# Substitutions in a minibinder for the arsenical resistance operon repressor

Target, the arsenical resistance operon repressor: MAQDFQLYEKKFKALADQKRLEIMYELCQRGQTCVCDLTEIFEMTQSKLSYHLKILLDAGLIVKETKGTWSYYDLNDAEVNNLLSEELCCIFRKTGKGSCC

Starting binder: MSESSEEIILKFKEKLKALDEGARMLKALIKSGGDPEEIEEIIKQMKENLKVAFEYMIEMMKDD

Predicted complex (target, then binder):
Amino acid sequence: MAQDFQLYEKKFKALADQKRLEIMYELCQRGQTCVCDLTEIFEMTQSKLSYHLKILLDAGLIVKETKGTWSYYDLNDAEVNNLLSEELCCIFRKTGKGSCC
Amino acid sequence: MSESSEEIILKFKEKLKALDEGARMLKALIKSGGDPEEIEEIIKQMKENLKVAFEYMIEMMKDD
Repeated sequence: MAQDFQLYEKKFKALADQKRLEIMYELCQRGQTCVCDLTEIFEMTQSKLSYHLKILLDAGLIVKETKGTWSYYDLNDAEVNNLLSEELCCIFRKTGKGSCC
Repeated sequence: MSESSEEIILKFKEKLKALDEGARMLKALIKSGGDPEEIEEIIKQMKENLKVAFEYMIEMMKDD
């Protein structure tokens, strides 16, 4: 109960940032994406991008897979759907993969 | 629904600020042992704010 509330607070704090919302949207559009492509898309250093990715990862909003020396990131679909409700899933369908709703 | 680009940007920034302030309020209530019903109401409102923020951001990204 109290631990669940802390998880919500952490997720909301992680999403209260324009750059992190843009990252979430981009992952929705592209699916699993390597950190190298994300640095080009957002025109930031890998260390600055990793700062944002760690916040999203620690909040459970994205997942990480390491393939060799490269890290790949994708949405945690279950948590995104849980937070963003059925209505927002329909928004993702209009602009992205369409895996929710 | 038919809002100017400037209006959408302003509303997006307002919703981001509301998310940040709501997260701080939620953290404070959790730490103080606040009423679970009050905490759940804040969570409900923050989910709505998040939804609206995403909608505005997507509209901003369609236009430039």

All structures and effects on binding described here are computed, not measured.

## 1. D20K+L50I+M57Q+M61R

Would the D20K+L50I+M57Q+M61R candidate bind less well than the incumbent, the best design so far?

Prediction: No, about as well. Binder position 20 gives up its salt bridge to target Lys13, while Arg61 forms one with target Glu26. Ile50 adds target Phe12 to its contacts, and Gln57 loses target Tyr25. Gains and losses may cancel, and the starting design stays.

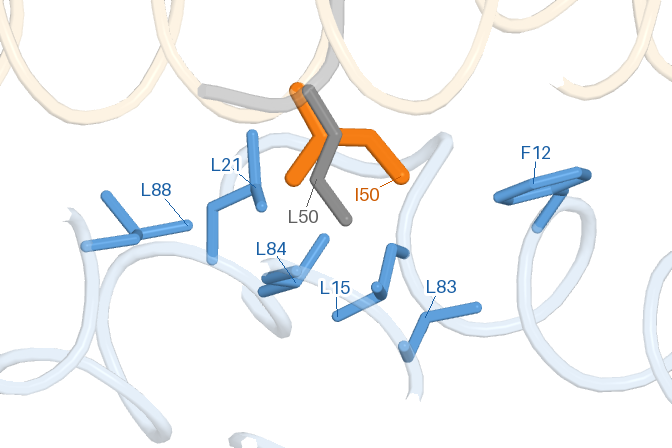
L50I near target Phe12, Leu15 and Leu84, with the old side chain gray, the new one orange and target residues blue. These views use one predicted model apiece and draw its polar contacts as dashes; the text counts only contacts that most of the models share.

## 2. L50N+K51R

Will the target be bound less tightly after L50N+K51R?

Prediction: Yes, less tightly. Binder Asn50 hydrogen-bonds to the backbone of target Leu83, but puts a polar amide against target Leu15 and Leu84, where leucine probably fits better. Binder position 51 loses its salt bridge to target Glu87 and approaches the like charge of target Lys94. Either substitution could be responsible, and neither is kept.

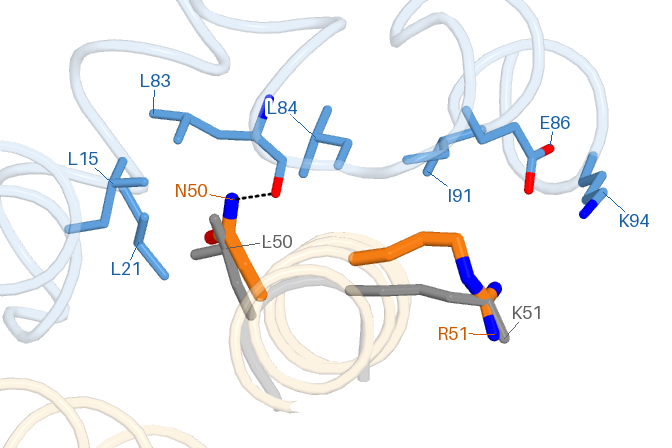
L50N and K51R with target Leu15, Leu83, Leu84, Glu86 and Lys94.

## 3. A23F+M46L+K47L+E55H

Is the effect of A23F+M46L+K47L+E55H on affinity enhancing, neutral or detrimental?

Prediction: Strongly detrimental. The candidate cannot be placed reliably, so only the old contacts offer clues. Leucine cannot reproduce the hydrogen bond from binder Lys47 to target Tyr8, and phenylalanine may be too bulky where binder Ala23 meets target Lys13. The set is discarded with no single cause established.

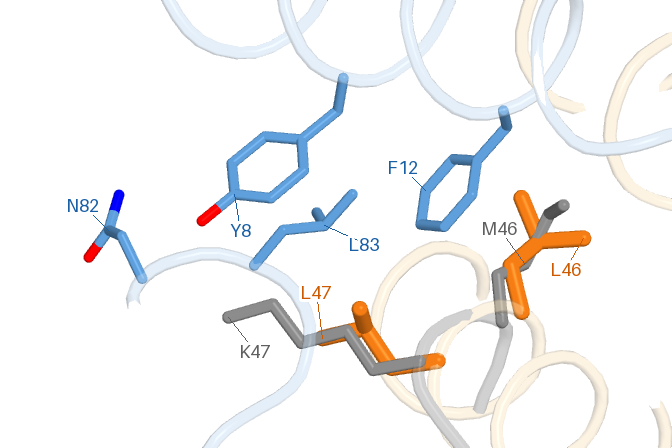
K47L and M46L beside target Tyr8, Phe12, Asn82 and Leu83.

## 4. L16E+K51G

Would the L16E+K51G candidate bind less well than the incumbent?

Prediction: Yes, less well. Binder Leu16 rests on target Ala16, Asp17 and Gln18. Glutamate there finds a backbone hydrogen bond to target Gln18, but sets a negative charge beside target Asp17, which probably repels it. Binder Gly51 also forfeits the salt bridge to target Glu87 and most contact with target Leu88. The incumbent stands.

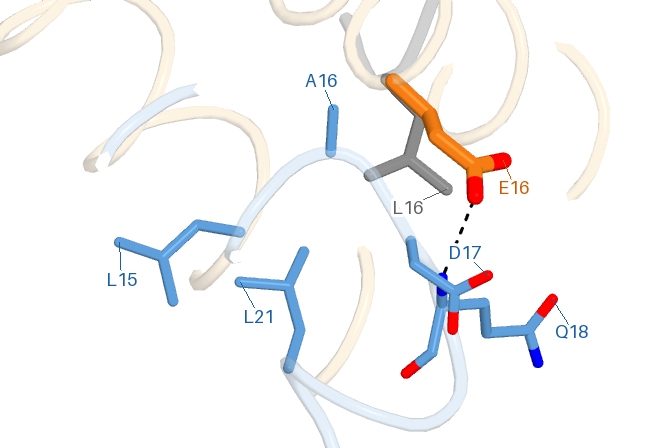
L16E against target Ala16, Asp17 and Gln18.

## 5. F12Y+P36G+E40Q+I58T

Will the target be bound less tightly after F12Y+P36G+E40Q+I58T?

Prediction: Yes, the hold is looser. Binder Tyr12 and Gln40 preserve the old contacts, but the smaller Gly36 and Thr58 only graze target Phe5 and Tyr25, respectively. The salt bridge from binder Lys51 to target Glu87 also disappears. Thinner cover over those aromatic rings may contribute, and the set is dropped.

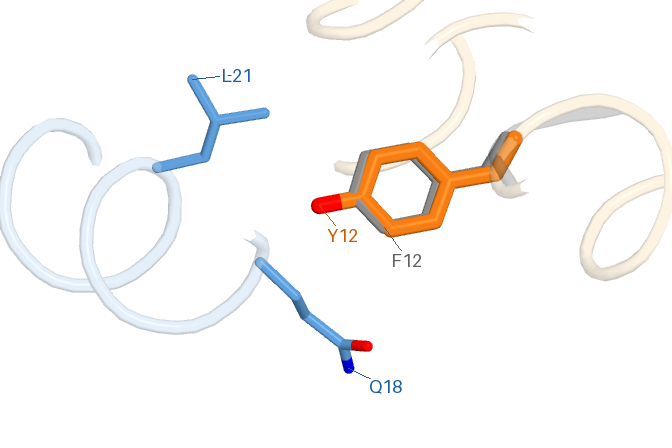
F12Y next to target Gln18 and Leu21.

## 6. F12V+R24Q

Classify the effect of F12V+R24Q on affinity: enhancing, neutral or detrimental?

Prediction: Detrimental. The ring of binder Phe12 lies against target Gln18 and Leu21, whereas the short valine makes no lasting contact. Binder position 24 is marginal with either residue, so lost reach at 12 is the likelier explanation. Neither substitution is carried forward.

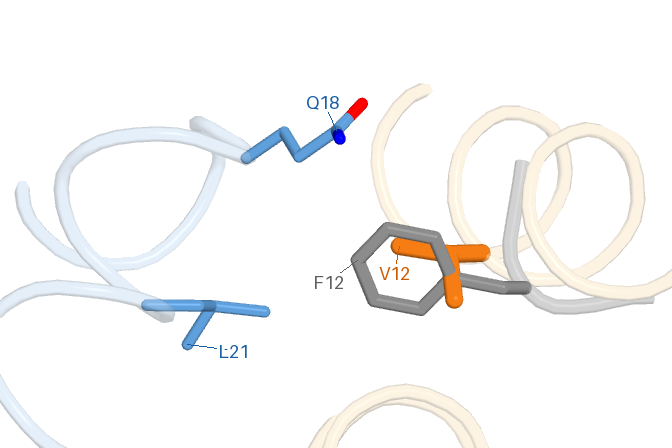
F12V with target Gln18 and Leu21.

## 7. L16I+I39K+K51R+M57L

Would the L16I+I39K+K51R+M57L candidate bind less well than the incumbent?

Prediction: No, it would bind better. Binder Ile16 keeps target Ala16 and Asp17 and exchanges target Gln18 for Leu21, a plausible gain in hydrophobic packing. Binder Lys39 still meets target Phe5, and Leu57 retains the methionine's partners. Binder Arg51 stays on target Leu88 without the Glu87 salt bridge, which therefore seems dispensable. Credit cannot be divided, and all four substitutions enter the new incumbent.

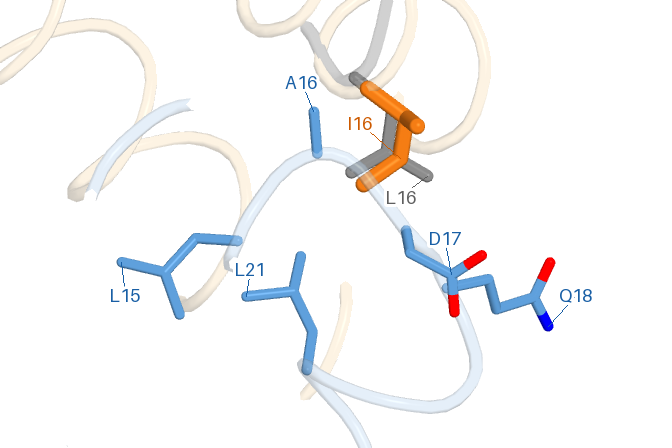
L16I among target Ala16, Asp17, Gln18 and Leu21.

## 8. K27L+K47R

Will the target be bound less tightly after K27L+K47R?

Prediction: Yes, far less tightly, and no dependable binding arrangement emerges. In the incumbent, binder Lys27 lies against target Glu9, while Lys47 touches target Tyr8 and hydrogen-bonds to the backbone of target Asn82. Leucine removes a positive charge beside the glutamate, and arginine's broader tip may not fit where lysine does. Either could matter, and both are rejected.

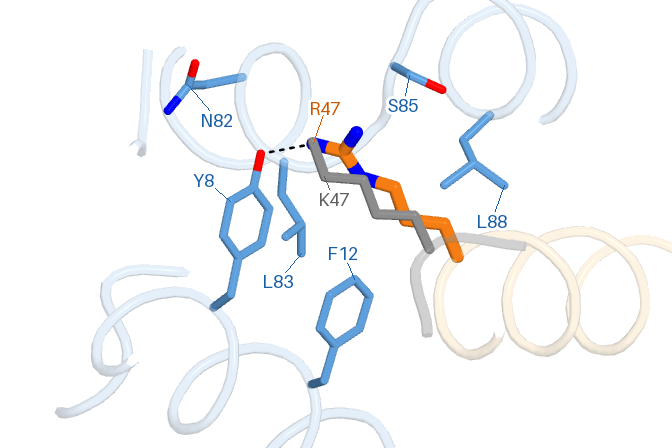
K47R near target Tyr8, Phe12 and Asn82.

## 9. P36V+R51K

Is P36V+R51K enhancing, neutral or detrimental for affinity?

Prediction: Neutral. Binder Val36 touches target Phe5 as proline does. Binder Lys51, like arginine, rests on target Leu88, and the earlier salt bridge does not return. The hydrocarbon stem common to both residues may be what counts at 51. The incumbent is unchanged.

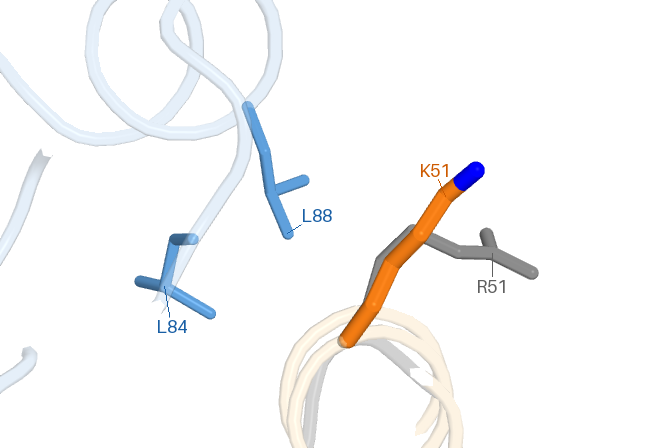
R51K beside target Leu84 and Leu88.

## 10. I43V+F54M

Would the I43V+F54M candidate bind less well than the incumbent?

Prediction: No, about as well. Binder Val43 still reaches target Phe5, Tyr8 and Phe12. Binder Met54 keeps target Leu21 and Phe92 but loses Met24 and Leu84. This greasy patch apparently accepts a flexible hydrophobic chain in place of a ring, though the pair is not adopted.

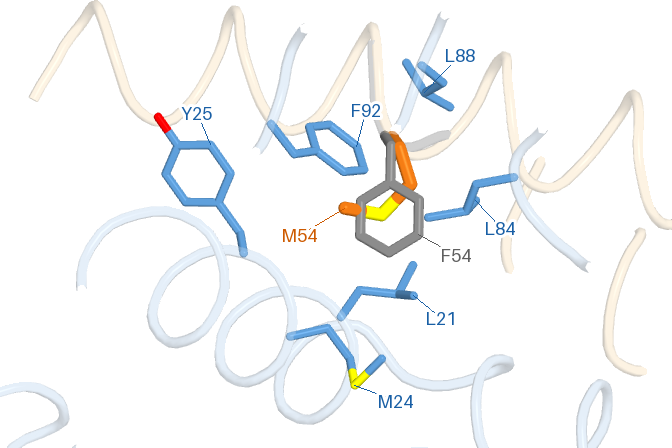
F54M amid target Leu21, Met24, Leu84 and Phe92.

## 11. I16N+L26F

Will the target be bound less tightly after I16N+L26F?

Prediction: Yes, much less tightly. Binder Asn16 hydrogen-bonds to the backbone of target Asp17 but leaves target Ala16 and Leu21. As with glutamate earlier, a backbone bond seems a poor substitute for hydrophobic packing here. Binder Phe26 adds target Phe5 to the leucine's contacts, yet its bulk could also be costly. Both are set aside.

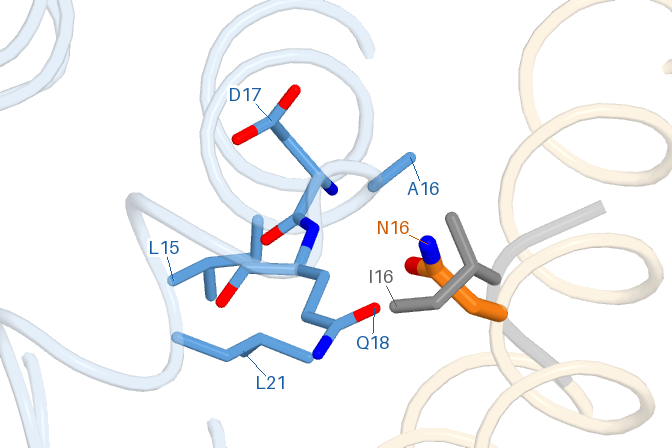
I16N with target Ala16, Asp17 and Leu21.

## 12. F12Y+E40P+K47I+A53F

Classify the effect of F12Y+E40P+K47I+A53F on affinity: enhancing, neutral or detrimental?

Prediction: Severely detrimental. The modelled complex is too uncertain to yield contacts. Binder Ile47 cannot make lysine's hydrogen bond to the backbone of target Asn82, Pro40 may distort the binder's second helix, and Phe53 adds bulk where alanine only brushes target Leu21. These remain possibilities, and the incumbent stays.

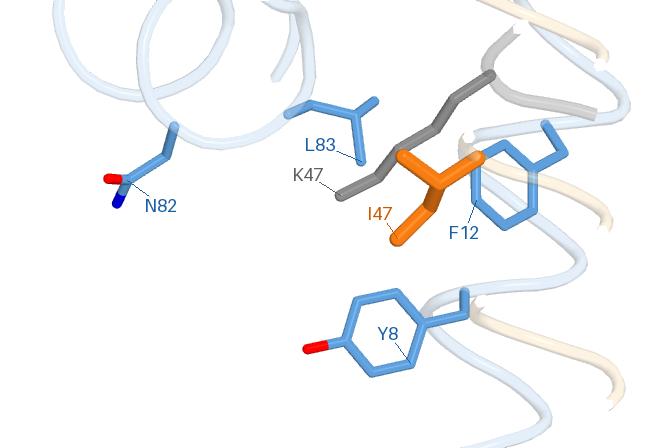
K47I near target Tyr8, Phe12 and Asn82.

## 13. M1N+M46G

Would the M1N+M46G candidate bind less well than the incumbent?

Prediction: No, it would bind better. Binder position 1 makes no stable target contact before or after. Gly46 gives up most of the methionine's contact with target Phe12, but binder Leu19 now reaches target Phe12 and Leu15, and binder Asp20 reaches target Ala16. Removing the side chain may let the binder's first helix settle closer, although M46G is never tested alone. This candidate becomes the incumbent.

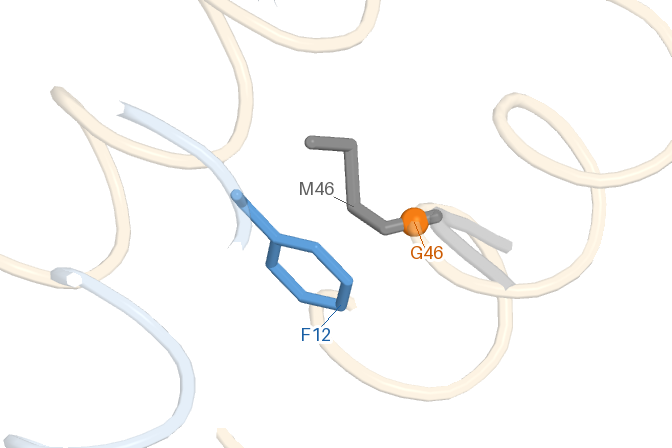
M46G beside target Phe12.

## 14. K27R+M61I

Will the target be bound less tightly after K27R+M61I?

Prediction: No, about equally tightly. Binder Arg27 keeps a positive side chain against target Glu9, and Ile61 covers target Tyr25 as methionine does. Both preserve the local chemistry, and the lost contact between binder Asp20 and target Ala16 has no evident cost. The incumbent is retained.

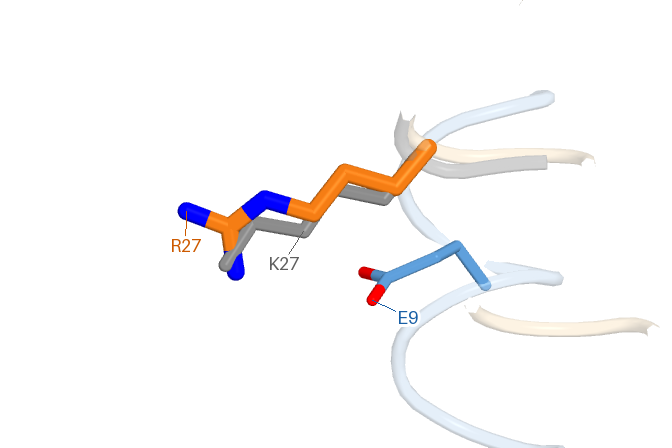
K27R next to target Glu9.

## 15. K39R+K47R+F54K+L57A

Is K39R+K47R+F54K+L57A enhancing, neutral or detrimental for affinity?

Prediction: Strongly detrimental, with no trustworthy placement on the target. Binder Lys54 would bring a charge into the hydrophobic patch of target Leu21, Met24, Leu84 and Phe92. Binder Ala57 has less reach toward target Leu21 and Glu22, and the lysine that bonds to target Tyr8 is replaced at 47. Any of these could contribute, and none of the set is kept.

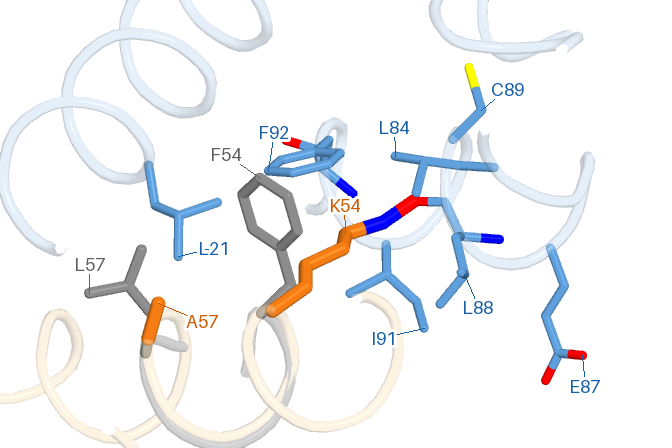
F54K and L57A with target Leu21, Leu84, Leu88 and Phe92.

## 16. P36E+I43V

Would the P36E+I43V candidate bind less well than the incumbent?

Prediction: No, about as well. Binder Glu36 lies against target Phe5, which proline now only skims. The shorter binder Val43 keeps target Phe5 and Tyr8 but loses target Phe12. Both positions appear to have some latitude, and the incumbent remains.

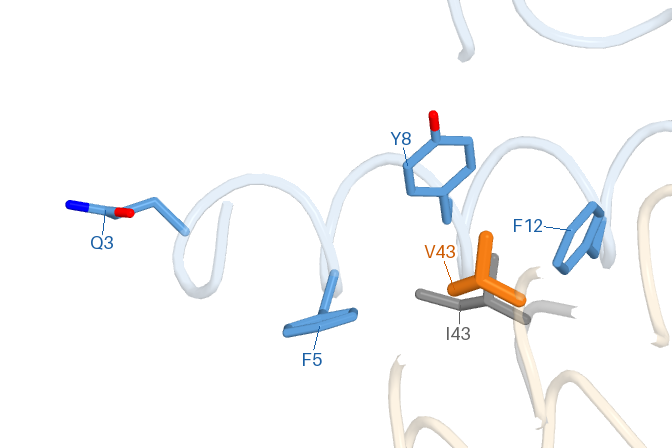
I43V among target Phe5, Tyr8 and Phe12.

## The final design and what the target wants

The best design is candidate 13, which carries M1N+L16I+I39K+M46G+K51R+M57L. It is predicted to bind better than the starting design, with a confidently modelled interface.

Final binder: NSESSEEIILKFKEKIKALDEGARMLKALIKSGGDPEEKEEIIKQGKENLRVAFEYLIEMMKDD

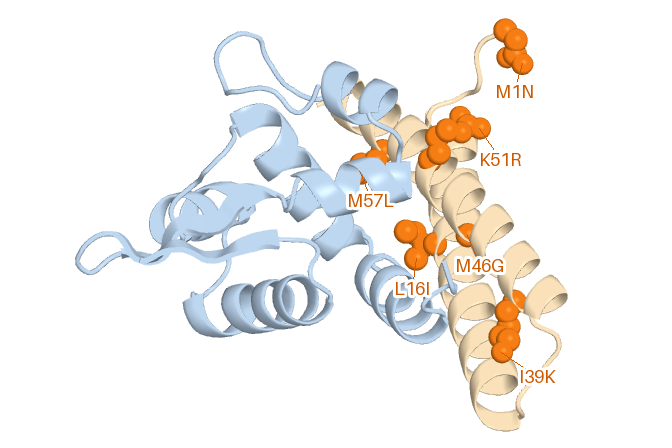
The whole final complex, with the target pale blue, the binder pale orange and side chains that differ from the start as orange spheres.

The predictions favor a mostly hydrophobic face spread over both binder helices, though combined substitutions leave each position's role an inference. Around target Leu21, they favor phenylalanine at binder position 12, isoleucine at 16, phenylalanine or methionine at 54, and leucine at 57. Position 50 suits leucine or isoleucine against target Leu15 and Leu84, while binder Ile58 and Met61 cover target Tyr25.

Target Phe5, Tyr8 and Phe12 form another patch, served by binder Leu19, Leu26, Ile30 and isoleucine or valine at 43. Glycine at binder position 46 may make room for closer packing there. Binder Lys47, which hydrogen-bonds to target Tyr8, is worth preserving: every candidate replacing it, even with arginine, loses a reliable placement, although each carries other substitutions too. Lysine or arginine suits binder position 27 beside target Glu9 and position 51 on target Leu88, and positions 36 and 61 tolerate variety.

The predictions disfavor sets that put polar or charged side chains at binder positions 16, 50 or 54, shrink 12 or 58, or add bulk at 23 or 53. They give no support to trading hydrophobic packing for a backbone hydrogen bond.